One tyrosine stands out on the target, a DUF6314 domain-containing protein from an Acidimicrobiaceae bacterium: side chains from separate parts of an 83-residue starting minibinder converge on its ring.

Target sequence: MGILDTLEFLLGNWRVDRRIQDHVLESDGHFQGTASISAWESLSDYDTLVRATMSEAGELRFGAYNGTATRRLELSRLERFAVVSVAFSDGRPFVDLDLRRGTWQSGHVCGNDNYQIITTVLSDDSFEERWQVTGAAKRYDAVTNFVRY

Starting binder: MSPYDDQDPPLIVVEKNGKQLAFFAEQIGPGLFEVRNLSEEELEELGVRLIEASSNDEAVDKARIAAEARGFKVSIMPYSVSR

Structure prediction before any mutation:
């Protein structure tokens, strides 16, 4: 399978299943929900910045927590550029993403926190995201499956 | 929902003597956060209710430090949780 445009591949609605292994508390977690990745209108006819918002919502079981959970990220790229910039909802940079070769590894370091993320395209309608996170009060692995619906 | 931040705070889970508490620090005013999702007994066990901080990150860090000072192991997840 060939991905010509990483952001276009990501656009749409996804069922989300995430398994978390926390090494601080030696607890397992499970999130089930949906993610919506929706594009914004172009800003200009020249070198347009294409933007999208990823909104994830569902149910999380982790330790003593059982309830709703959300996550939001902002995606952007220039129209002629292949690499997608991923940012937190407040605009701080997080990672980049380029799925044209079917897999991508990117990382983020913030203070003592280290995030390593591997994203793998499984089909035209599915991909996997693997997180390895270390830091103060943070040590967990997560594997997420996204399936288009 | 905090009127000062359109993001929900991250989930904090702590453990001591095999017992877990799950909570978040919600901004309730300028520079002021409140520990949420705990009963009165759980708040007394945790030992912190209000946190002075200039950001969500600072509030989470202070909550961690306070919990660690009480002997809790602390795990912070990147999820925003609903109230």
């Amino acid at each position: 399978m060939g991905i010509l445009d990483t952001l276009e591949f990501l656009l749409g609605n996804w069922r989300v299943d995430r398994r978390i292994q926390d090494h601080v508390l030696e607890s397992d977690g499970h999130f089930q929900g949906t993610a919506s990745i929706s594009a914004w209108e172009s800003l200009s006819d020249y070198d347009t910045l294409v933007r999208a918002t990823m909104s994830e919502a569902g149910e999380l079981r982790f330790g003593a927590y059982n309830g709703t959970a959300t996550r939001r990220l902002e995606l952007s790229r220039l129209e002629r550029f292949a690499v997608v910039s991923v940012a937190f909802s407040d605009g701080r940079p997080f990672v980049d993403l380029d799925l044209r070769r079917g897999t991508w590894q990117s990382g983020h370091v913030c203070g003592n926190d280290n995030y390593q993320i591997i994203t793998t395209v499984l089909s035209d309608d599915s991909f996997e995201e693997r997180w390895q996170v270390t830091g103060a009060a943070k040590r967990y692995d997560a594997v997420t499956n996204f399936v288009r619906y | 929902m905090s009127p000062y931040d359109d993001q929900d705070p991250p989930l904090i889970v702590v453990e001591k003597n095999g017992k877990q508490l799950a909570f978040f620090a919600e901004q309730i005013g300028p520079g002021l956060f409140e520990v949420r999702n705990l009963s009165e007994e759980e708040l007394e066990e945790l030992g912190v209710r209000l946190i002075e901080a200039s950001s969500n990150d600072e509030a989470v860090d202070k909550a961690r430090i306070a919990a660690e000072a009480r002997g809790f192991k602390v795990s912070i997840m990147p999820y925003s949780v609903s109230r």

That tyrosine is Tyr65. All structures and binding effects described here are predicted, not measured. Each variant is compared with the parent sequence, the best design so far, which carries on unless a variant ranks higher. Swapped residues always belong to the binder, and the residues they touch belong to the target.

Q: What happens with leucine in place of Ser80, a loop residue hydrogen-bonded to the target's Thr70?

A: The variant ranks about level. Leucine keeps the backbone-to-backbone bond, which probably matters more than the serine side chain.

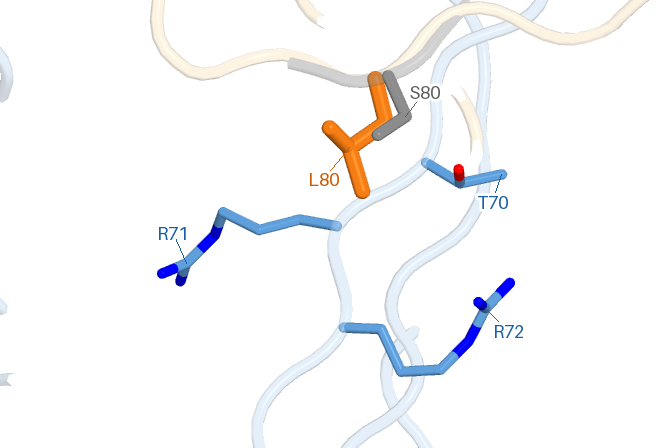
Leucine (orange) in place of Ser80 (gray), with the target's Thr70, Arg71 and Arg72 (blue). These views use one predicted model apiece and draw its polar contacts as dashes; the text follows the consensus of the predictions, so the two can differ.

Q: What about alanine in place of Ser75, a strand residue that hydrogen-bonds to the target's Asp22 and rests against Val24 and Leu25?

A: The rank hardly moves. Alanine keeps the nonpolar contacts and gives up the hydrogen bond, which appears dispensable.

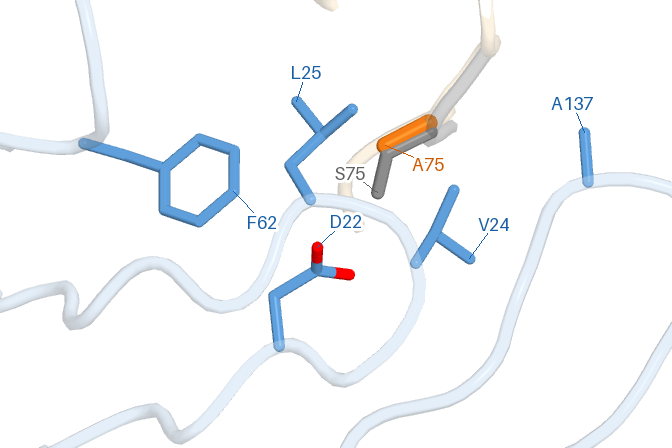
Alanine in place of Ser75, near the target's Asp22, Val24 and Leu25.

Q: How does isoleucine fare in place of Lys73, which only grazes the target's Val24 and Leu25 from the same strand?

A: It ranks about the same. Isoleucine settles against Leu25, but this nonpolar contact seems to add little.

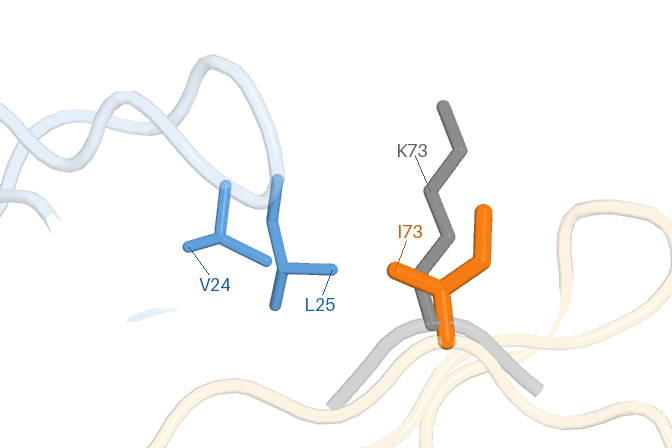
Isoleucine in place of Lys73, beside the target's Val24 and Leu25.

Q: Suppose arginine goes in place of Lys73, proline in place of Ser75 and isoleucine in place of Val81, a loop residue touching the target's Tyr65. What follows?

A: The variant ranks far lower, and its placement on the target becomes uncertain. Proline lacks a backbone NH and could disrupt the strand, though no swap is tested alone.

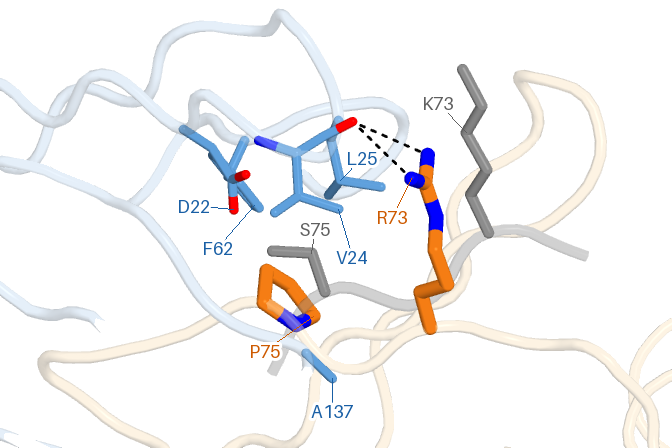
Proline in place of Ser75 and arginine in place of Lys73, near the target's Asp22, Val24 and Leu25.

Q: What about lysine in place of Ala22, leucine in place of Met77 and glutamate in place of Ser82? The alanine contacts the target's Ala64 and Tyr65, the methionine meets Asp22, Phe62 and Tyr140, and the serine brushes Tyr65 and Thr68.

A: Together they rank far lower, with no dependable model of the complex. Lysine may crowd the alanine's space, or branched leucine may fit less well than flexible methionine.

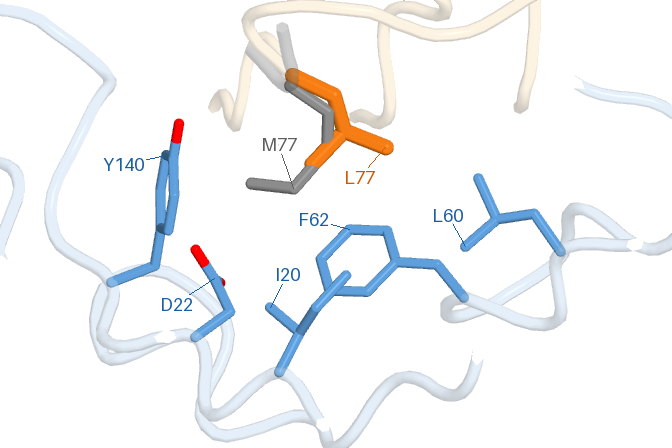
Leucine in place of Met77, overlaid on the parent's pose near the target's Asp22, Phe62 and Tyr140.

Q: What comes of serine in place of Gln20, leucine in place of Lys73 and isoleucine in place of Val74? The glutamine touches the target's Gly63 and hydrogen-bonds to Ser27 and the Ala64 backbone, while the valine contacts Ala137.

A: This combination ranks far lower and finds no reliable binding position. Serine may be too short to bridge the glutamine's partners, but the other swaps could also contribute.

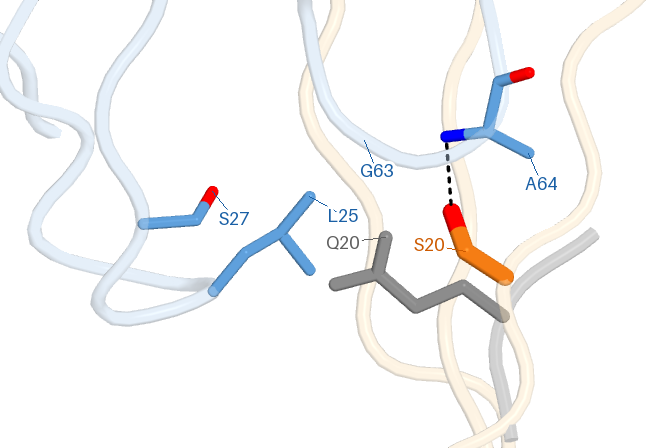
Serine in place of Gln20, near the target's Ser27, Gly63 and Ala64.

Q: How about threonine in place of Ser55, alanine in place of Ser75 and aspartate in place of Pro78? Ser55 has no lasting target contact, and the proline sits in a loop against Tyr140.

A: The variant ranks higher and becomes the parent sequence. Asp78 forms a salt bridge with the target's Lys138 and hydrogen-bonds to Tyr115 and Tyr140, although some packing on Ala137 and Tyr140 is lost elsewhere. Thr55 makes no steady contact and Ala75 alone is neutral, so the carboxylate is the likeliest contributor, though it is not isolated here.

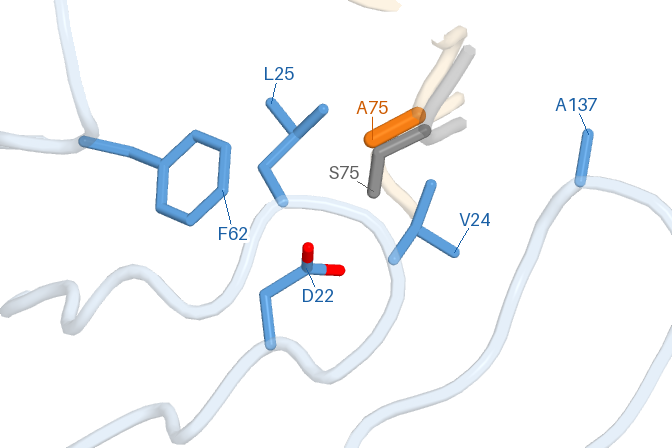
Alanine in place of Ser75, with the target's Asp22, Val24, Leu25 and Phe62.

Q: What does methionine do in place of Asn37, a loop residue that skims the target's Tyr65?

A: It ranks about level with the parent sequence. Methionine reaches the ring and the binder's Ala75 meets Phe62, but Gln20 loses its bond to the target's Ser27. These changes may cancel.

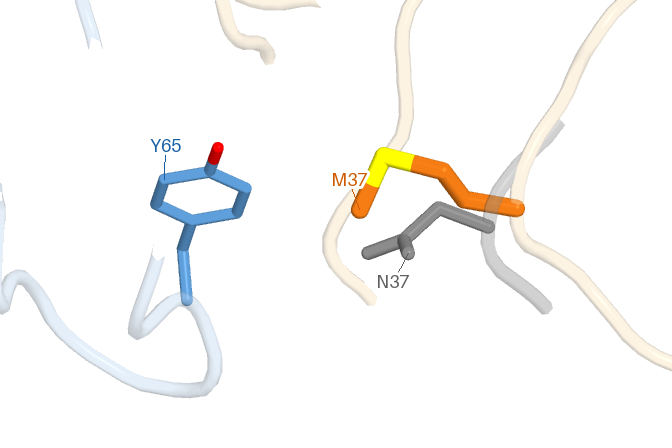
Methionine in place of Asn37, beside the target's Tyr65.

Q: What about glycine in place of Arg36, valine in place of Ile76 and threonine in place of Ser80? The arginine has no stable target contact, the isoleucine lies against Lys138, and the serine pairs with Thr70.

A: The set ranks far lower. Val76 keeps the Lys138 contact and pairs with the backbone of Ala137, but Thr80 lets go of Thr70 and the binder's Val81 leaves Ala69. A displaced loop could be responsible, as could glycine weakening a strand.

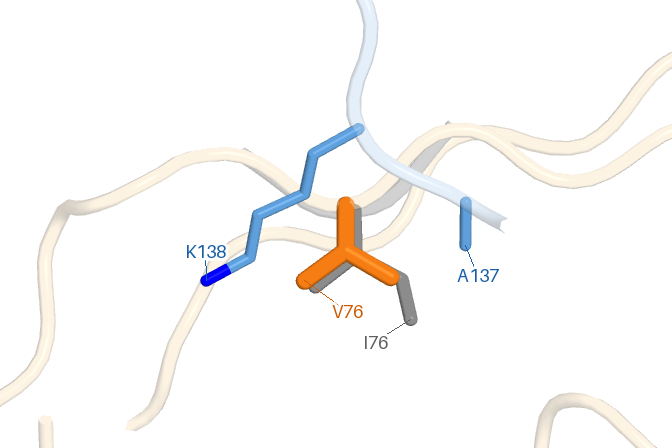
Valine in place of Ile76, near the target's Ala137 and Lys138.

Q: And valine in place of Leu21, a strand residue with no persistent target contact?

A: This one ranks lower. Valine grazes the target's Ala64 and the binder's Met77 regains Tyr140, so the contacts do not explain the drop.

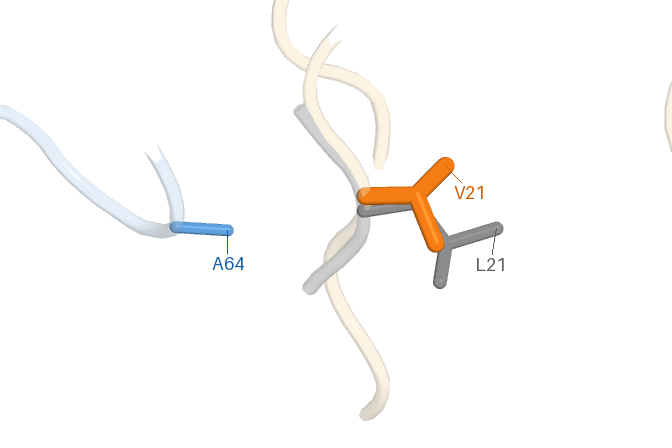
Valine in place of Leu21, near the target's Ala64.

Q: What happens with alanine in place of Pro3, which in the parent sequence lies against the target's Phe88, Phe94, Tyr115 and Trp131?

A: The rank is essentially unchanged, although alanine holds none of these contacts. Proline apparently gains little from this aromatic cluster.

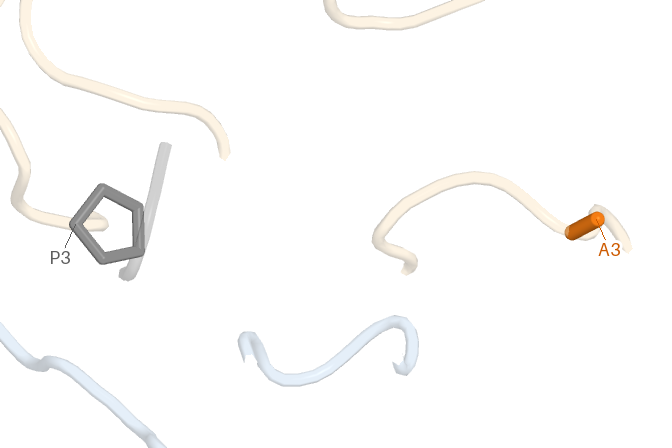
Alanine in place of Pro3, with the old binder overlaid on the new pose and no target residue close enough to show.

Q: How does methionine do in place of Leu11, a loop residue resting on the target's Tyr65?

A: It ranks far lower, and the binder can no longer be placed with confidence. Both side chains are nonpolar and similar in size, so leucine's branched, less flexible shape probably matters.

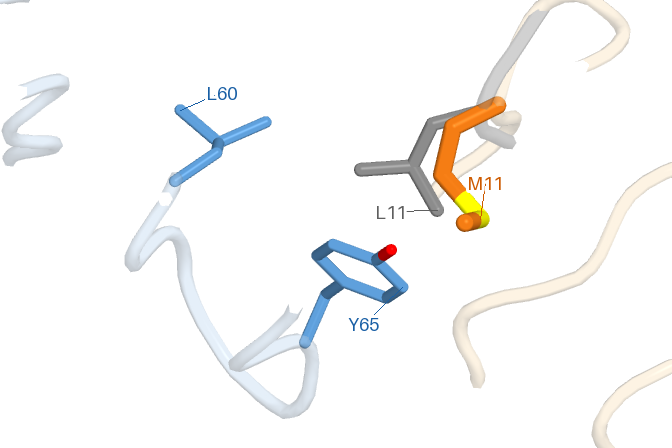
Methionine in place of Leu11, overlaid on the parent's pose beside the target's Leu60 and Tyr65.

Q: What about tryptophan in place of Ser2, which lightly touches the target's Phe88 and Lys138 from the binder's N-terminal tail?

A: The variant ranks higher and is carried forward as the parent sequence. Trp2 lies against the target's Arg71, Leu73, Phe88, Phe94, Tyr115 and Trp131. The binder's Pro3 now meets Asp90 and Arg92, and Met1 pairs with the backbone of Cys110. The broad indole ring probably covers this largely nonpolar patch better than proline does, outweighing lost packing at the binder's Asp78 and Val81.

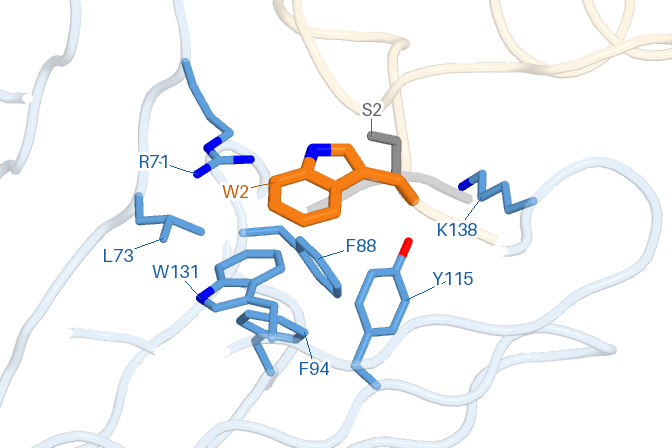
Tryptophan in place of Ser2, among the target's Phe88, Phe94, Tyr115 and Trp131.

Q: What follows from serine in place of that Trp2, lysine in place of Glu15 and serine in place of Ala75? The glutamate skims the target's Leu25, and the alanine contacts Val24, Leu25 and Phe62.

A: The variant ranks lower. Each new residue makes a hydrogen bond to the target: Ser2 to Lys138, Lys15 to the Leu25 backbone and Ser75 to Asp22. These apparently cannot make up for the lost tryptophan packing and the tail's lost contacts with Cys110, Asp90 and Arg92.

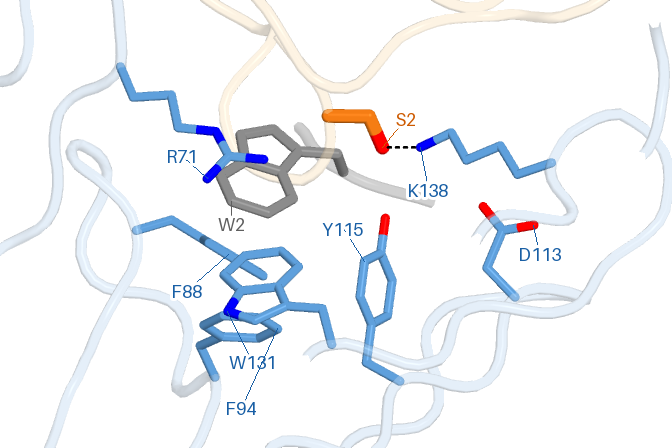
Serine in place of Trp2, near the target's Phe88, Trp131 and Lys138.

Q: How about glutamine in place of Met1, methionine in place of Leu11 and histidine in place of Lys73? The old residues respectively pair with the target's Cys110, contact Phe62 and Tyr65, and brush Val24 and Leu25.

A: The result ranks far lower, with no trustworthy binding arrangement. Met11 alone does the same in an earlier parent, so it may be a sufficient explanation.

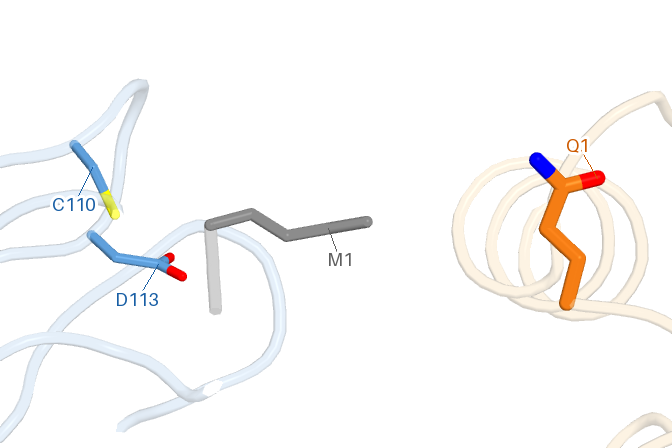
Glutamine in place of Met1, overlaid on the parent's pose near the target's Cys110 and Asp113.

Q: What does serine do in place of Asp78, which forms a salt bridge with the target's Lys138 and hydrogen-bonds to Tyr115, Tyr140 and, through its backbone, Arg71?

A: It ranks far lower. Serine keeps only the Tyr140 bond. The binder's Tyr4 picks up Arg71, but Trp2 loses Arg71 and Leu73, and Met1 loses Cys110. This single swap suggests that the carboxylate both anchors its loop and helps seat the tail.

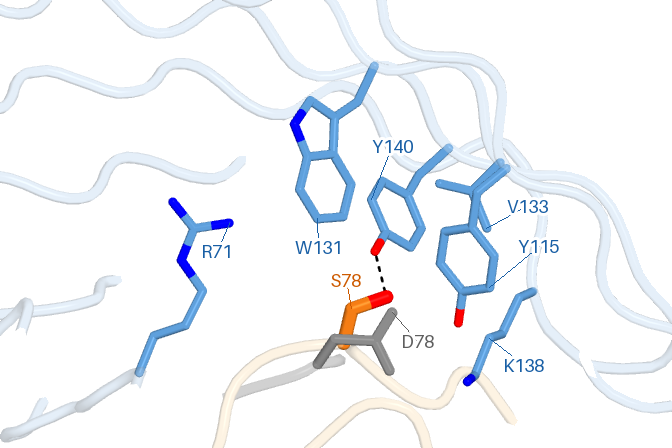
Serine in place of Asp78, near the target's Tyr115, Lys138 and Tyr140.

Q: What about histidine in place of Tyr79, a loop residue that hydrogen-bonds to the target's Arg18 and nestles against Ile20, Phe31, Leu60 and Ala69?

A: The variant ranks far lower, leaving the binder's position in doubt. The smaller, more polar ring probably cannot both fill this nonpolar surface and reach Arg18.

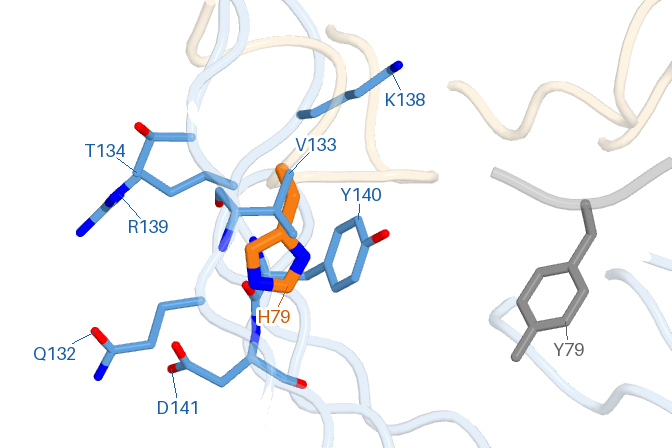
Histidine in place of Tyr79, overlaid on the parent's pose near the target's Lys138, Arg139 and Tyr140.

The best design overall carries Trp2, Thr55, Ala75 and Asp78. It ranks far higher than the starting binder, and its interface is predicted with confidence.

Final binder: MWPYDDQDPPLIVVEKNGKQLAFFAEQIGPGLFEVRNLSEEELEELGVRLIEASTNDEAVDKARIAAEARGFKVAIMDYSVSR

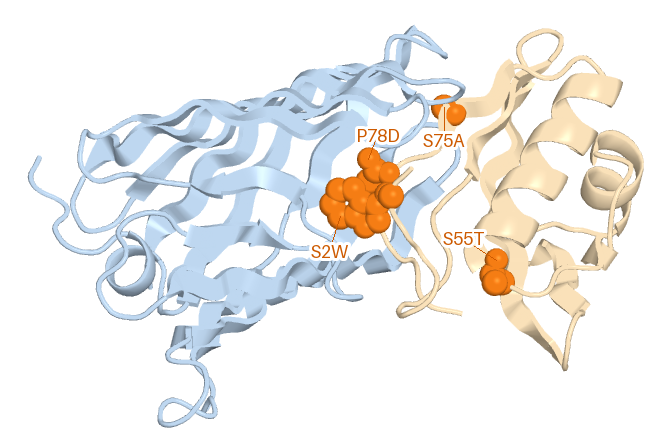
The final complex, with the target in pale blue, the binder in pale orange and the changed side chains as orange spheres.

For this target, the predictions favor a large aromatic side chain at binder position 2, against the cluster around the target's Trp131, and a carboxylate at 78, facing Lys138, Tyr115 and Tyr140. They also favor tyrosine at 79, between Arg18 and its nonpolar neighbours, and leucine at 11, against Phe62 and Tyr65. Backbone hydrogen bonds to the target's Thr70, Cys110 and Ala137 complete the modelled grip.

Binder positions 3, 37, 73, 75 and 80 each tolerate the single swap tried, and extra contacts at 37 or 73 bring no predicted gain. The predictions argue against serine at 2 or 78, methionine at 11, histidine at 79 and valine at 21. Proline at 75, lysine at 22, serine at 20 and glycine at 36 are also suspect, though they appear only alongside other swaps.